# Reading a nanobody interface on a pRiA4b Orf3-like protein

The target is a plasmid pRiA4b Orf3-like domain-containing protein from Gammaproteobacteria. The site considered here combines its N-terminal loop with several strands, a short helical segment and nearby loops.

Target sequence: MPKTSHLSVVETDRVLILHMEVKWIKPSIWRRVAVPENITLSKLHRVIQAVFGWSDTHLHEFEIDGESYGVPDAEWGPPVISEQRKKLISVLYGKKTFRYVYDFGDNWELRIKVEKTLPAIIFPQVPCCIDGANARPPEDIGGAPGYEDFLAALVDPNHPEHEAMLEWHGDDGFDPTAFDCEWVNQWMKQAKV

Starting nanobody (VHH) sequence: QVQLQESGGGLVQPGGSLRLSCAASGFTKSITAIYWVRQAPEKGLEWVSTISLFTGKTYYKDSVKGRFTVSRDNAKNTLYLQMNSLKPEDAAQYYCATELLERPDSPDYRGQGTQVTVSS

Backbone model:
Amino acid sequence: MPKTSHLSVVETDRVLILHMEVKWIKPSIWRRVAVPENITLSKLHRVIQAVFGWSDTHLHEFEIDGESYGVPDAEWGPPVISEQRKKLISVLYGKKTFRYVYDFGDNWELRIKVEKTLPAIIFPQVPCCIDGANARPPEDIGGAPGYEDFLAALVDPNHPEHEAMLEWHGDDGFDPTAFDCEWVNQWMKQAKV
Amino acid sequence: QVQLQESGGGLVQPGGSLRLSCAASGFTKSITAIYWVRQAPEKGLEWVSTISLFTGKTYYKDSVKGRFTVSRDNAKNTLYLQMNSLKPEDAAQYYCATELLERPDSPDYRGQGTQVTVSS
Repeated sequence: MPKTSHLSVVETDRVLILHMEVKWIKPSIWRRVAVPENITLSKLHRVIQAVFGWSDTHLHEFEIDGESYGVPDAEWGPPVISEQRKKLISVLYGKKTFRYVYDFGDNWELRIKVEKTLPAIIFPQVPCCIDGANARPPEDIGGAPGYEDFLAALVDPNHPEHEAMLEWHGDDGFDPTAFDCEWVNQWMKQAKV
Repeated sequence: QVQLQESGGGLVQPGGSLRLSCAASGFTKSITAIYWVRQAPEKGLEWVSTISLFTGKTYYKDSVKGRFTVSRDNAKNTLYLQMNSLKPEDAAQYYCATELLERPDSPDYRGQGTQVTVSS
């Protein structure tokens, strides 16, 4: 079966379908998005921040094919190649997976997989969140171990930290399964991601 | 699993009409579009039309625009390709096809096809 011939005849503008999963957390927190085929790493960073609802208030880094990319002139942090003019497809060198880390203290690590290339005309906007599951952990919760402790405290009213974690997070509660794809898409549109 | 089955092919004279059906089952969020493609003897696959399951919009190869129309019956999970004003160059084995997002290394899914023959 031809894998791409009928799709390439449809349209020249294409998107990459990326599956992004937060590591070390179960059940899996993930998003599937369509991004421009020629997206730069700096724009991909903004897409990642938007689809997970992060505030972009910490350092970040891509690790792709053994090289690190990010913002070289950050106040402090590891040496990296500038992300500004690097297109994702140009630095993949045929690899289908790479890593992204946001907040070196909490170490939110994503495994990102390039699933397919498809015509952009299939999607109502680009970038487009196609699907996902589960809520982003609260920022500053202490990474995956802190999030695990946070959930354990929240679900058990007899937990010694139950009341403290409710007070820390707020009385509105936290739903670990919450995900609203339409809201993410509206947010990306408003933020001109 | 996604399953696709084409039907409705046959023999028709030039200028005639046929309606092909694509019965589909196992639709998941991993399917964003369905395609009609065709293959004449000794030729590669040729794209004919696409319907986005995300937007509902349809797209056609220039040589069939105005003659072919894709429609969908969501209640029956069936797509149709209405082919009007058929020409000898439209004769081919017709397939409906899709790509599964969650299986990037898998081949495209398609049925066995249905034959369209146009003869004077």

All structures and outcomes below are computed predictions, and none has been checked in the laboratory. Residues are numbered sequentially along each chain, without antibody-specific numbering. Substitutions are always in the nanobody, and each candidate is compared with the parent sequence, the best design up to that point.

## CDR3 and CDR2

What does P104E do in CDR3? It is predicted to boost binding, and the candidate becomes the parent sequence. The starting design has no reliably modelled placement, whereas this one docks with E104 against target K96 and E115. Glutamate may complement the lysine's charge, and removing proline may free the loop's backbone.

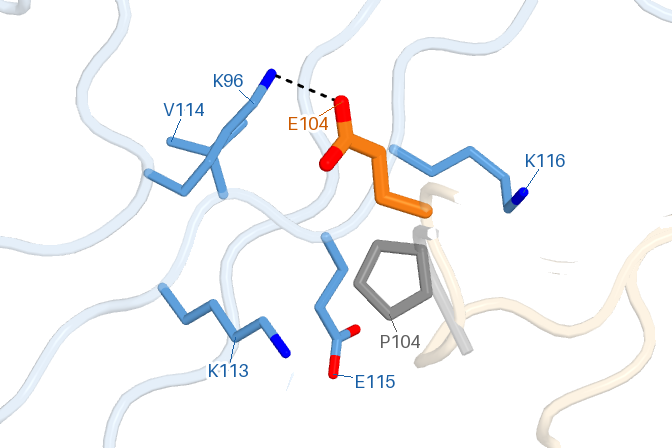
P104E is shown near target K96, E115 and K116, with the old side chain gray, the new one orange and target residues blue. Throughout, dashed lines are the polar contacts of just the one model drawn; the description keeps to bonds found in a majority of the models.

How does S52N in CDR2 fare together with E102D in CDR3? The candidate is predicted to bind much more weakly. In the parent sequence, S52 rests against target I122 and hydrogen-bonds to its backbone, while E102 grazes target R32, K113 and E115. No dependable complex emerges afterward. The larger asparagine may spoil the hydrogen bond, though either substitution could be responsible.

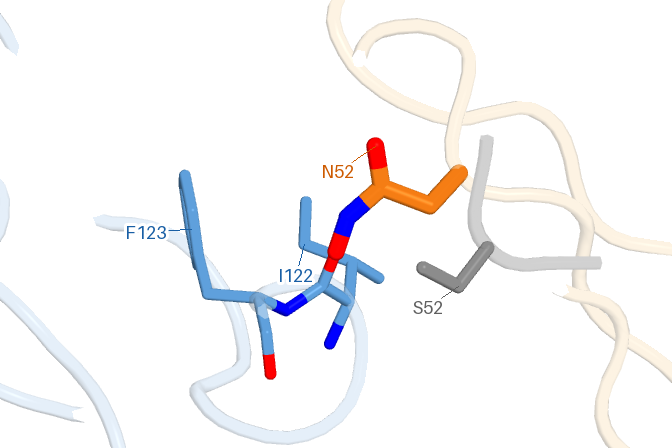
S52N is shown beside target I122 and F123.

What follows from F54A in CDR2 with P107V in CDR3? Predicted binding falls sharply. Binder F54 lies against target I122, F123, P124 and I130, while binder P107 has no persistent contact; the candidate's placement is uncertain. Alanine probably leaves that hydrophobic patch uncovered, but a change in CDR3 shape could also contribute.

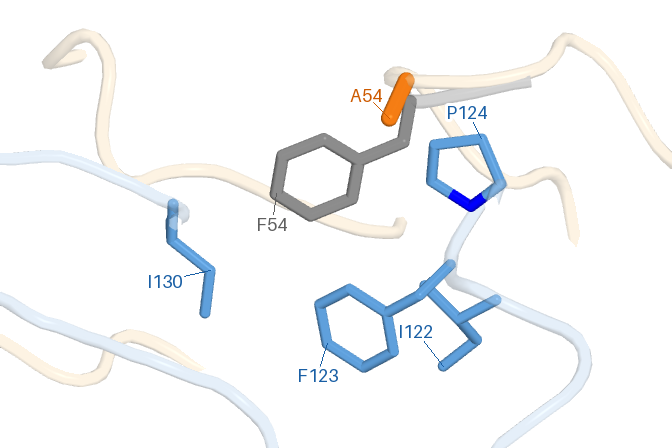
F54A is overlaid on the parent's pose, near target I122, F123, P124 and I130.

## The CDRs around target residues 122 to 124

How does T32D in CDR1 affect the design? It is predicted to diminish binding greatly. The threonine sits against target F123, and with aspartate the nanobody has no clear docking position. A charged group is probably costly to strip of water beside this aromatic ring.

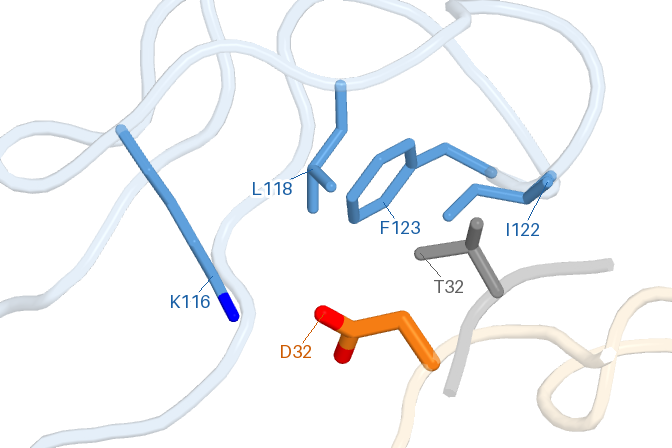
T32D is shown with target K116, L118, I122 and F123.

What about S52I in CDR2? Much weaker binding is predicted. Serine hydrogen-bonds to the backbone of target I122, and the isoleucine candidate cannot be placed reliably. Although the target residue is hydrophobic, its backbone is polar, and a small hydroxyl side chain appears to suit it better than a bulky hydrocarbon.

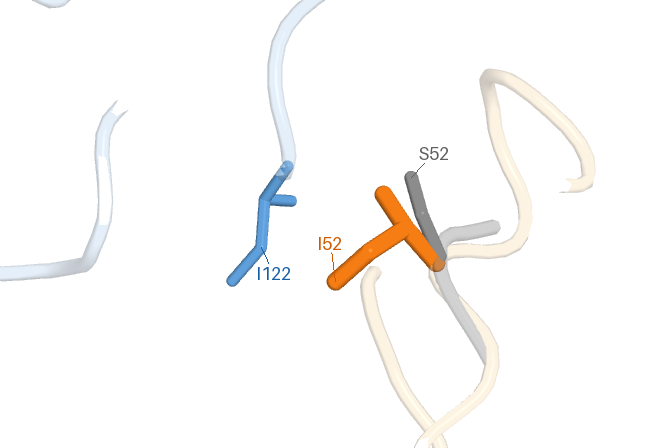
S52I is superimposed on the parent's pose beside target I122.

Where does F54S, paired with R103T in CDR3, leave binding? The pair is predicted to diminish it severely. Serine replaces the ring covering target I122, F123, P124 and I130, and threonine replaces an arginine that only brushes target E115 and K116. The resulting complex is unresolved. Loss of the ring seems the likelier cause, although it is not isolated here.

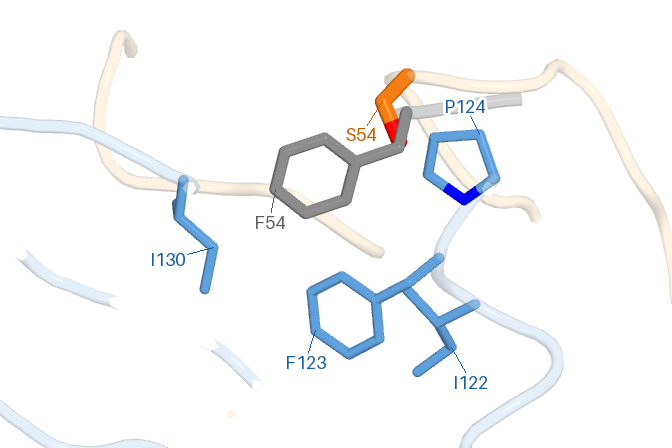
F54S is laid onto the parent's pose among target I122, F123, P124 and I130.

What is the effect of T55I in CDR2? This candidate is predicted to bind far more weakly. Binder T55 leans on target P124, and no convincing arrangement is found with isoleucine. The added bulk, the missing hydroxyl or both may disturb the fit.

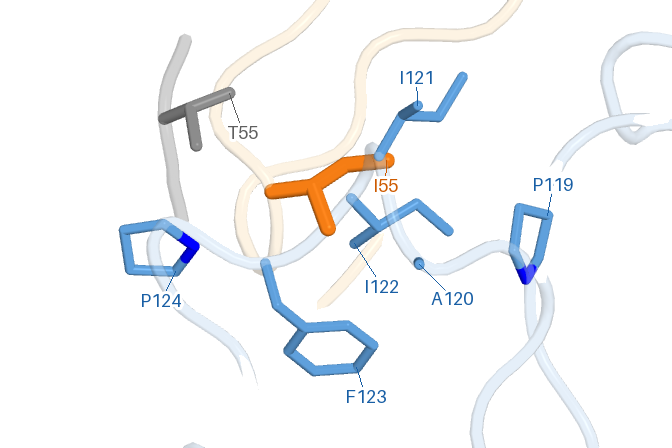
T55I is overlaid on the parent's pose along target P119 through P124.

How does T32L combine with A97R at the base of CDR3? Predicted binding is essentially unchanged, so the parent sequence stays. Binder position 32 trades its contact with target F123 for glancing ones with L118 and I122, and position 97 loses a faint contact with target T4. Elsewhere, binder F54 gains target C128 and binder E99 gains target L118, while binder E104 leaves target K96. These changes may offset one another.

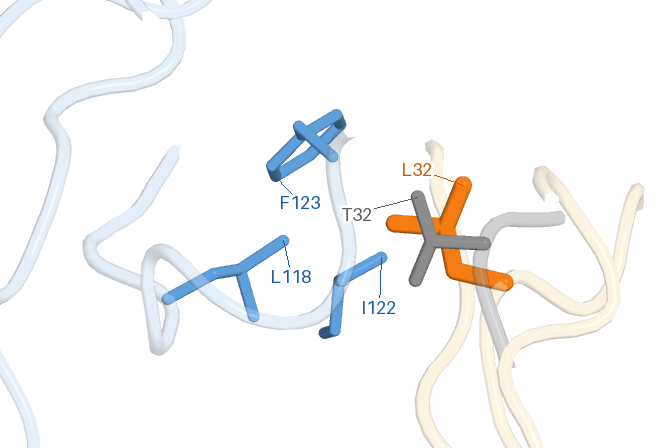
T32L is shown near target L118, I122 and F123.

What happens with T55S? It is predicted to diminish binding, though less than T55I. Serine keeps the hydroxyl but lacks threonine's methyl group, which may help it meet target P124; the new contacts cannot be read reliably. The two substitutions together suggest a preference for threonine's particular size and shape.

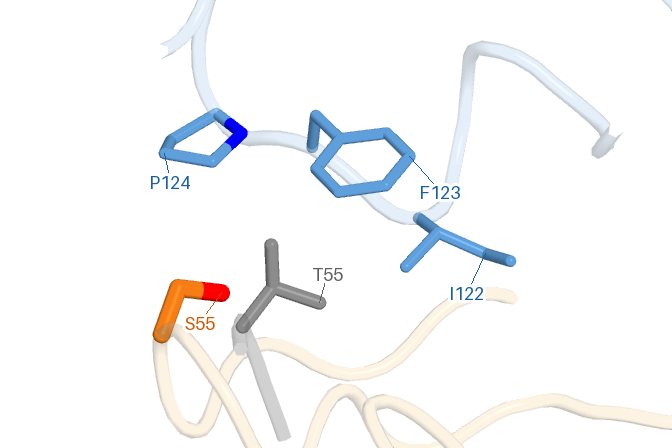
T55S is shown beside target I122, F123 and P124.

## Charged and hydrophobic surfaces of the site

How does the charge reversal E102K play out? The nanobody is predicted to bind more weakly. Glutamate lightly touches target R32, K113 and E115, and the lysine candidate has no settled placement. With basic residues nearby, a negative charge may be useful even without close packing.

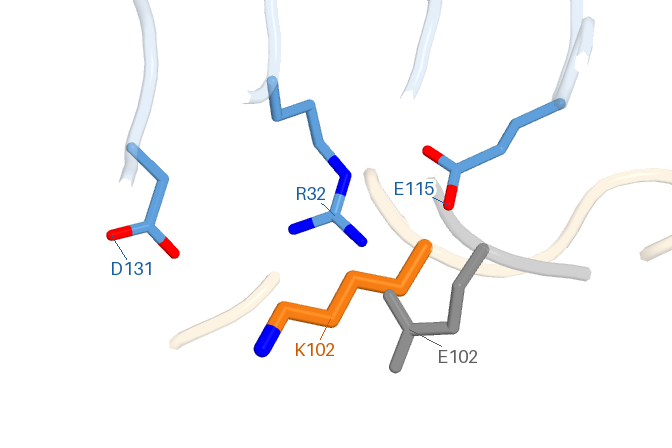
E102K is shown with target R32, E115 and D131.

What comes of T32D together with S52T? A large loss of binding is predicted. The original residues meet target F123 and I122, respectively, and the candidate yields no trustworthy complex. T32D is already very unfavorable alone, so this says little about whether threonine could serve at position 52.

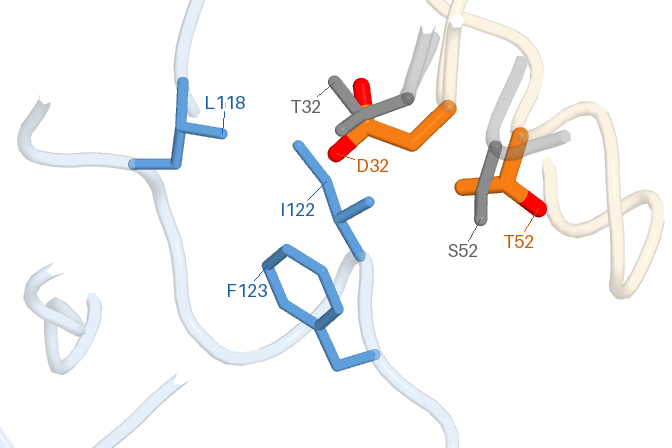
T32D and S52T are superimposed on the parent's pose near target L118, I122 and F123.

And F54S with E102D? This pair is predicted to bind much more weakly. It removes the ring from the hydrophobic patch around target F123 and shortens the acidic side chain near target R32, leaving the docking uncertain. Every candidate lacking binder F54 fares badly, which implicates the ring, but each carries another substitution too.

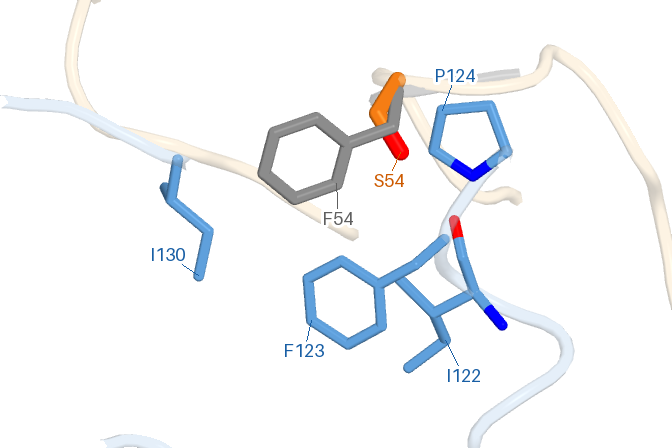
F54S is placed on the parent's pose beside target I122, F123, P124 and I130.

What does T50Y do in CDR2? It is predicted to diminish binding steeply. Binder T50 makes no lasting contact with the target, and the tyrosine candidate has no well-defined placement, so contacts do not explain the result. The large ring might crowd neighboring residues.

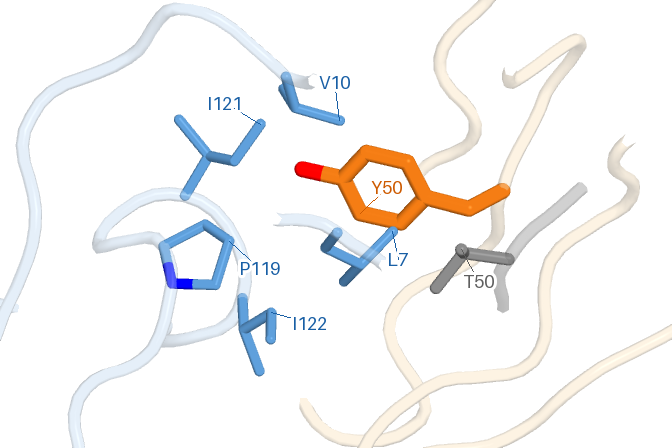
T50Y is shown with target L7, V10, P119, I121 and I122.

## CDR1 and CDR3 along the target strands

How do K29R in CDR1 and L101I in CDR3 fare together? Weaker binding is predicted. Binder K29 lies against target D131, and binder L101 against target I17, R32 and I130; the candidate cannot be docked with certainty. Charge and hydrophobicity are preserved, so side-chain shape may matter at one or both positions.

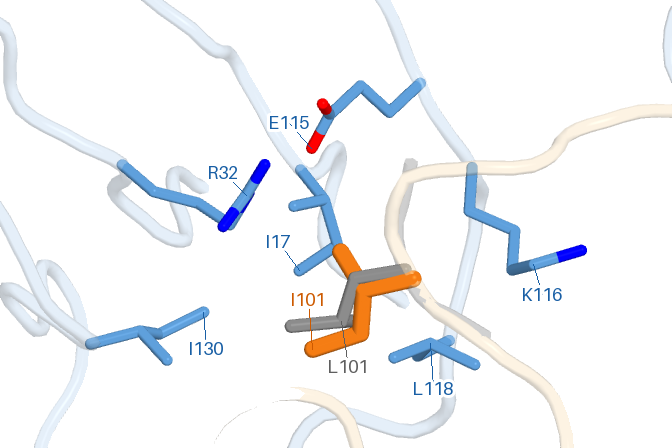
L101I is shown among target residues including I17, R32 and I130.

What results from T32F in CDR1 with L100T in CDR3? The candidate is predicted to bind much more tightly, and both substitutions are kept. Binder position 32 moves from target F123 to L118 and I130, while T100 makes a backbone hydrogen bond to target K116, which leucine only grazed. The ring plausibly suits these hydrophobic strand residues, but neither substitution can be credited alone.

The whole nanobody also shifts. Its F54, T55 and E99 gain contacts with target C128, F123 and L118, respectively, while its Y35, L101 and E104 lose those with target L7, I130 and K96.

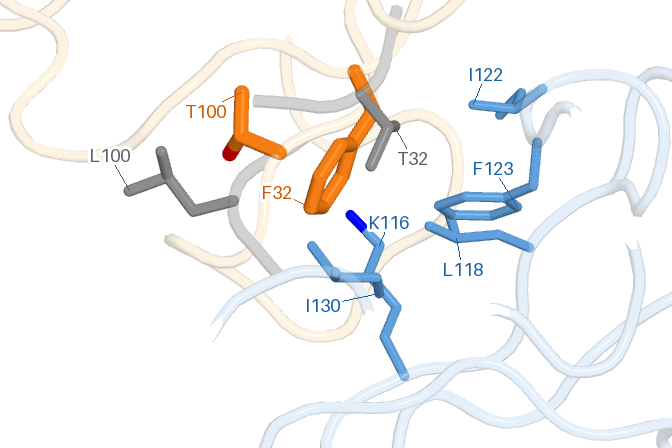
T32F and L100T are shown with target K116, L118, I122, F123 and I130.

## The whole interface

The best design overall carries T32F, L100T and P104E, and is predicted to bind far more tightly than the start.

Final sequence: QVQLQESGGGLVQPGGSLRLSCAASGFTKSIFAIYWVRQAPEKGLEWVSTISLFTGKTYYKDSVKGRFTVSRDNAKNTLYLQMNSLKPEDAAQYYCATETLEREDSPDYRGQGTQVTVSS

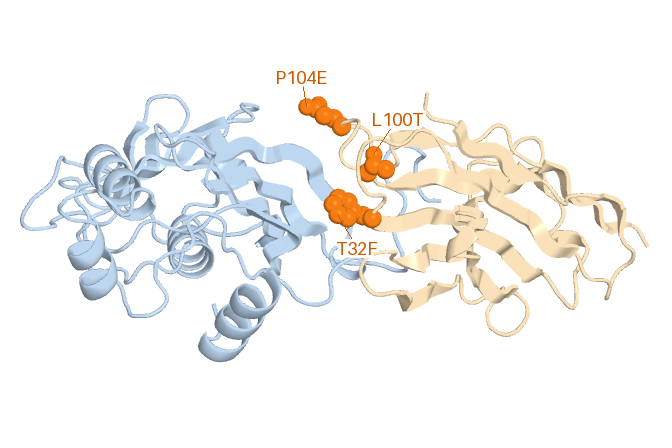
The final complex is shown with the target pale blue, the binder pale orange and side chains that differ from the start as orange spheres.

The predictions favor aromatic cover for the target's hydrophobic surface: binder F32 on target L118 and I130, and binder F54 on target I122, F123, P124, C128 and I130. Beside these rings they favor small hydroxyl side chains, with S52 bonding to the backbone of target I122 and T55 meeting target F123 and P124.

In CDR3, the favored arrangement centers on target K116, which forms salt bridges with binder E99 and D108 and backbone hydrogen bonds with binder T100, R103 and D105. Binder L101 adds packing against target I17 and R32, and glutamate is preferred to proline at 104. The nanobody's framework residues V37, L45 and W47 provide hydrophobic contact with the target's N-terminal loop, although no candidate varies them.

The predictions disfavor aspartate at binder position 32, tyrosine at 50, isoleucine at 52, isoleucine or serine at 55, and lysine at 102. Judging from paired substitutions only, they also argue against a small side chain at 54.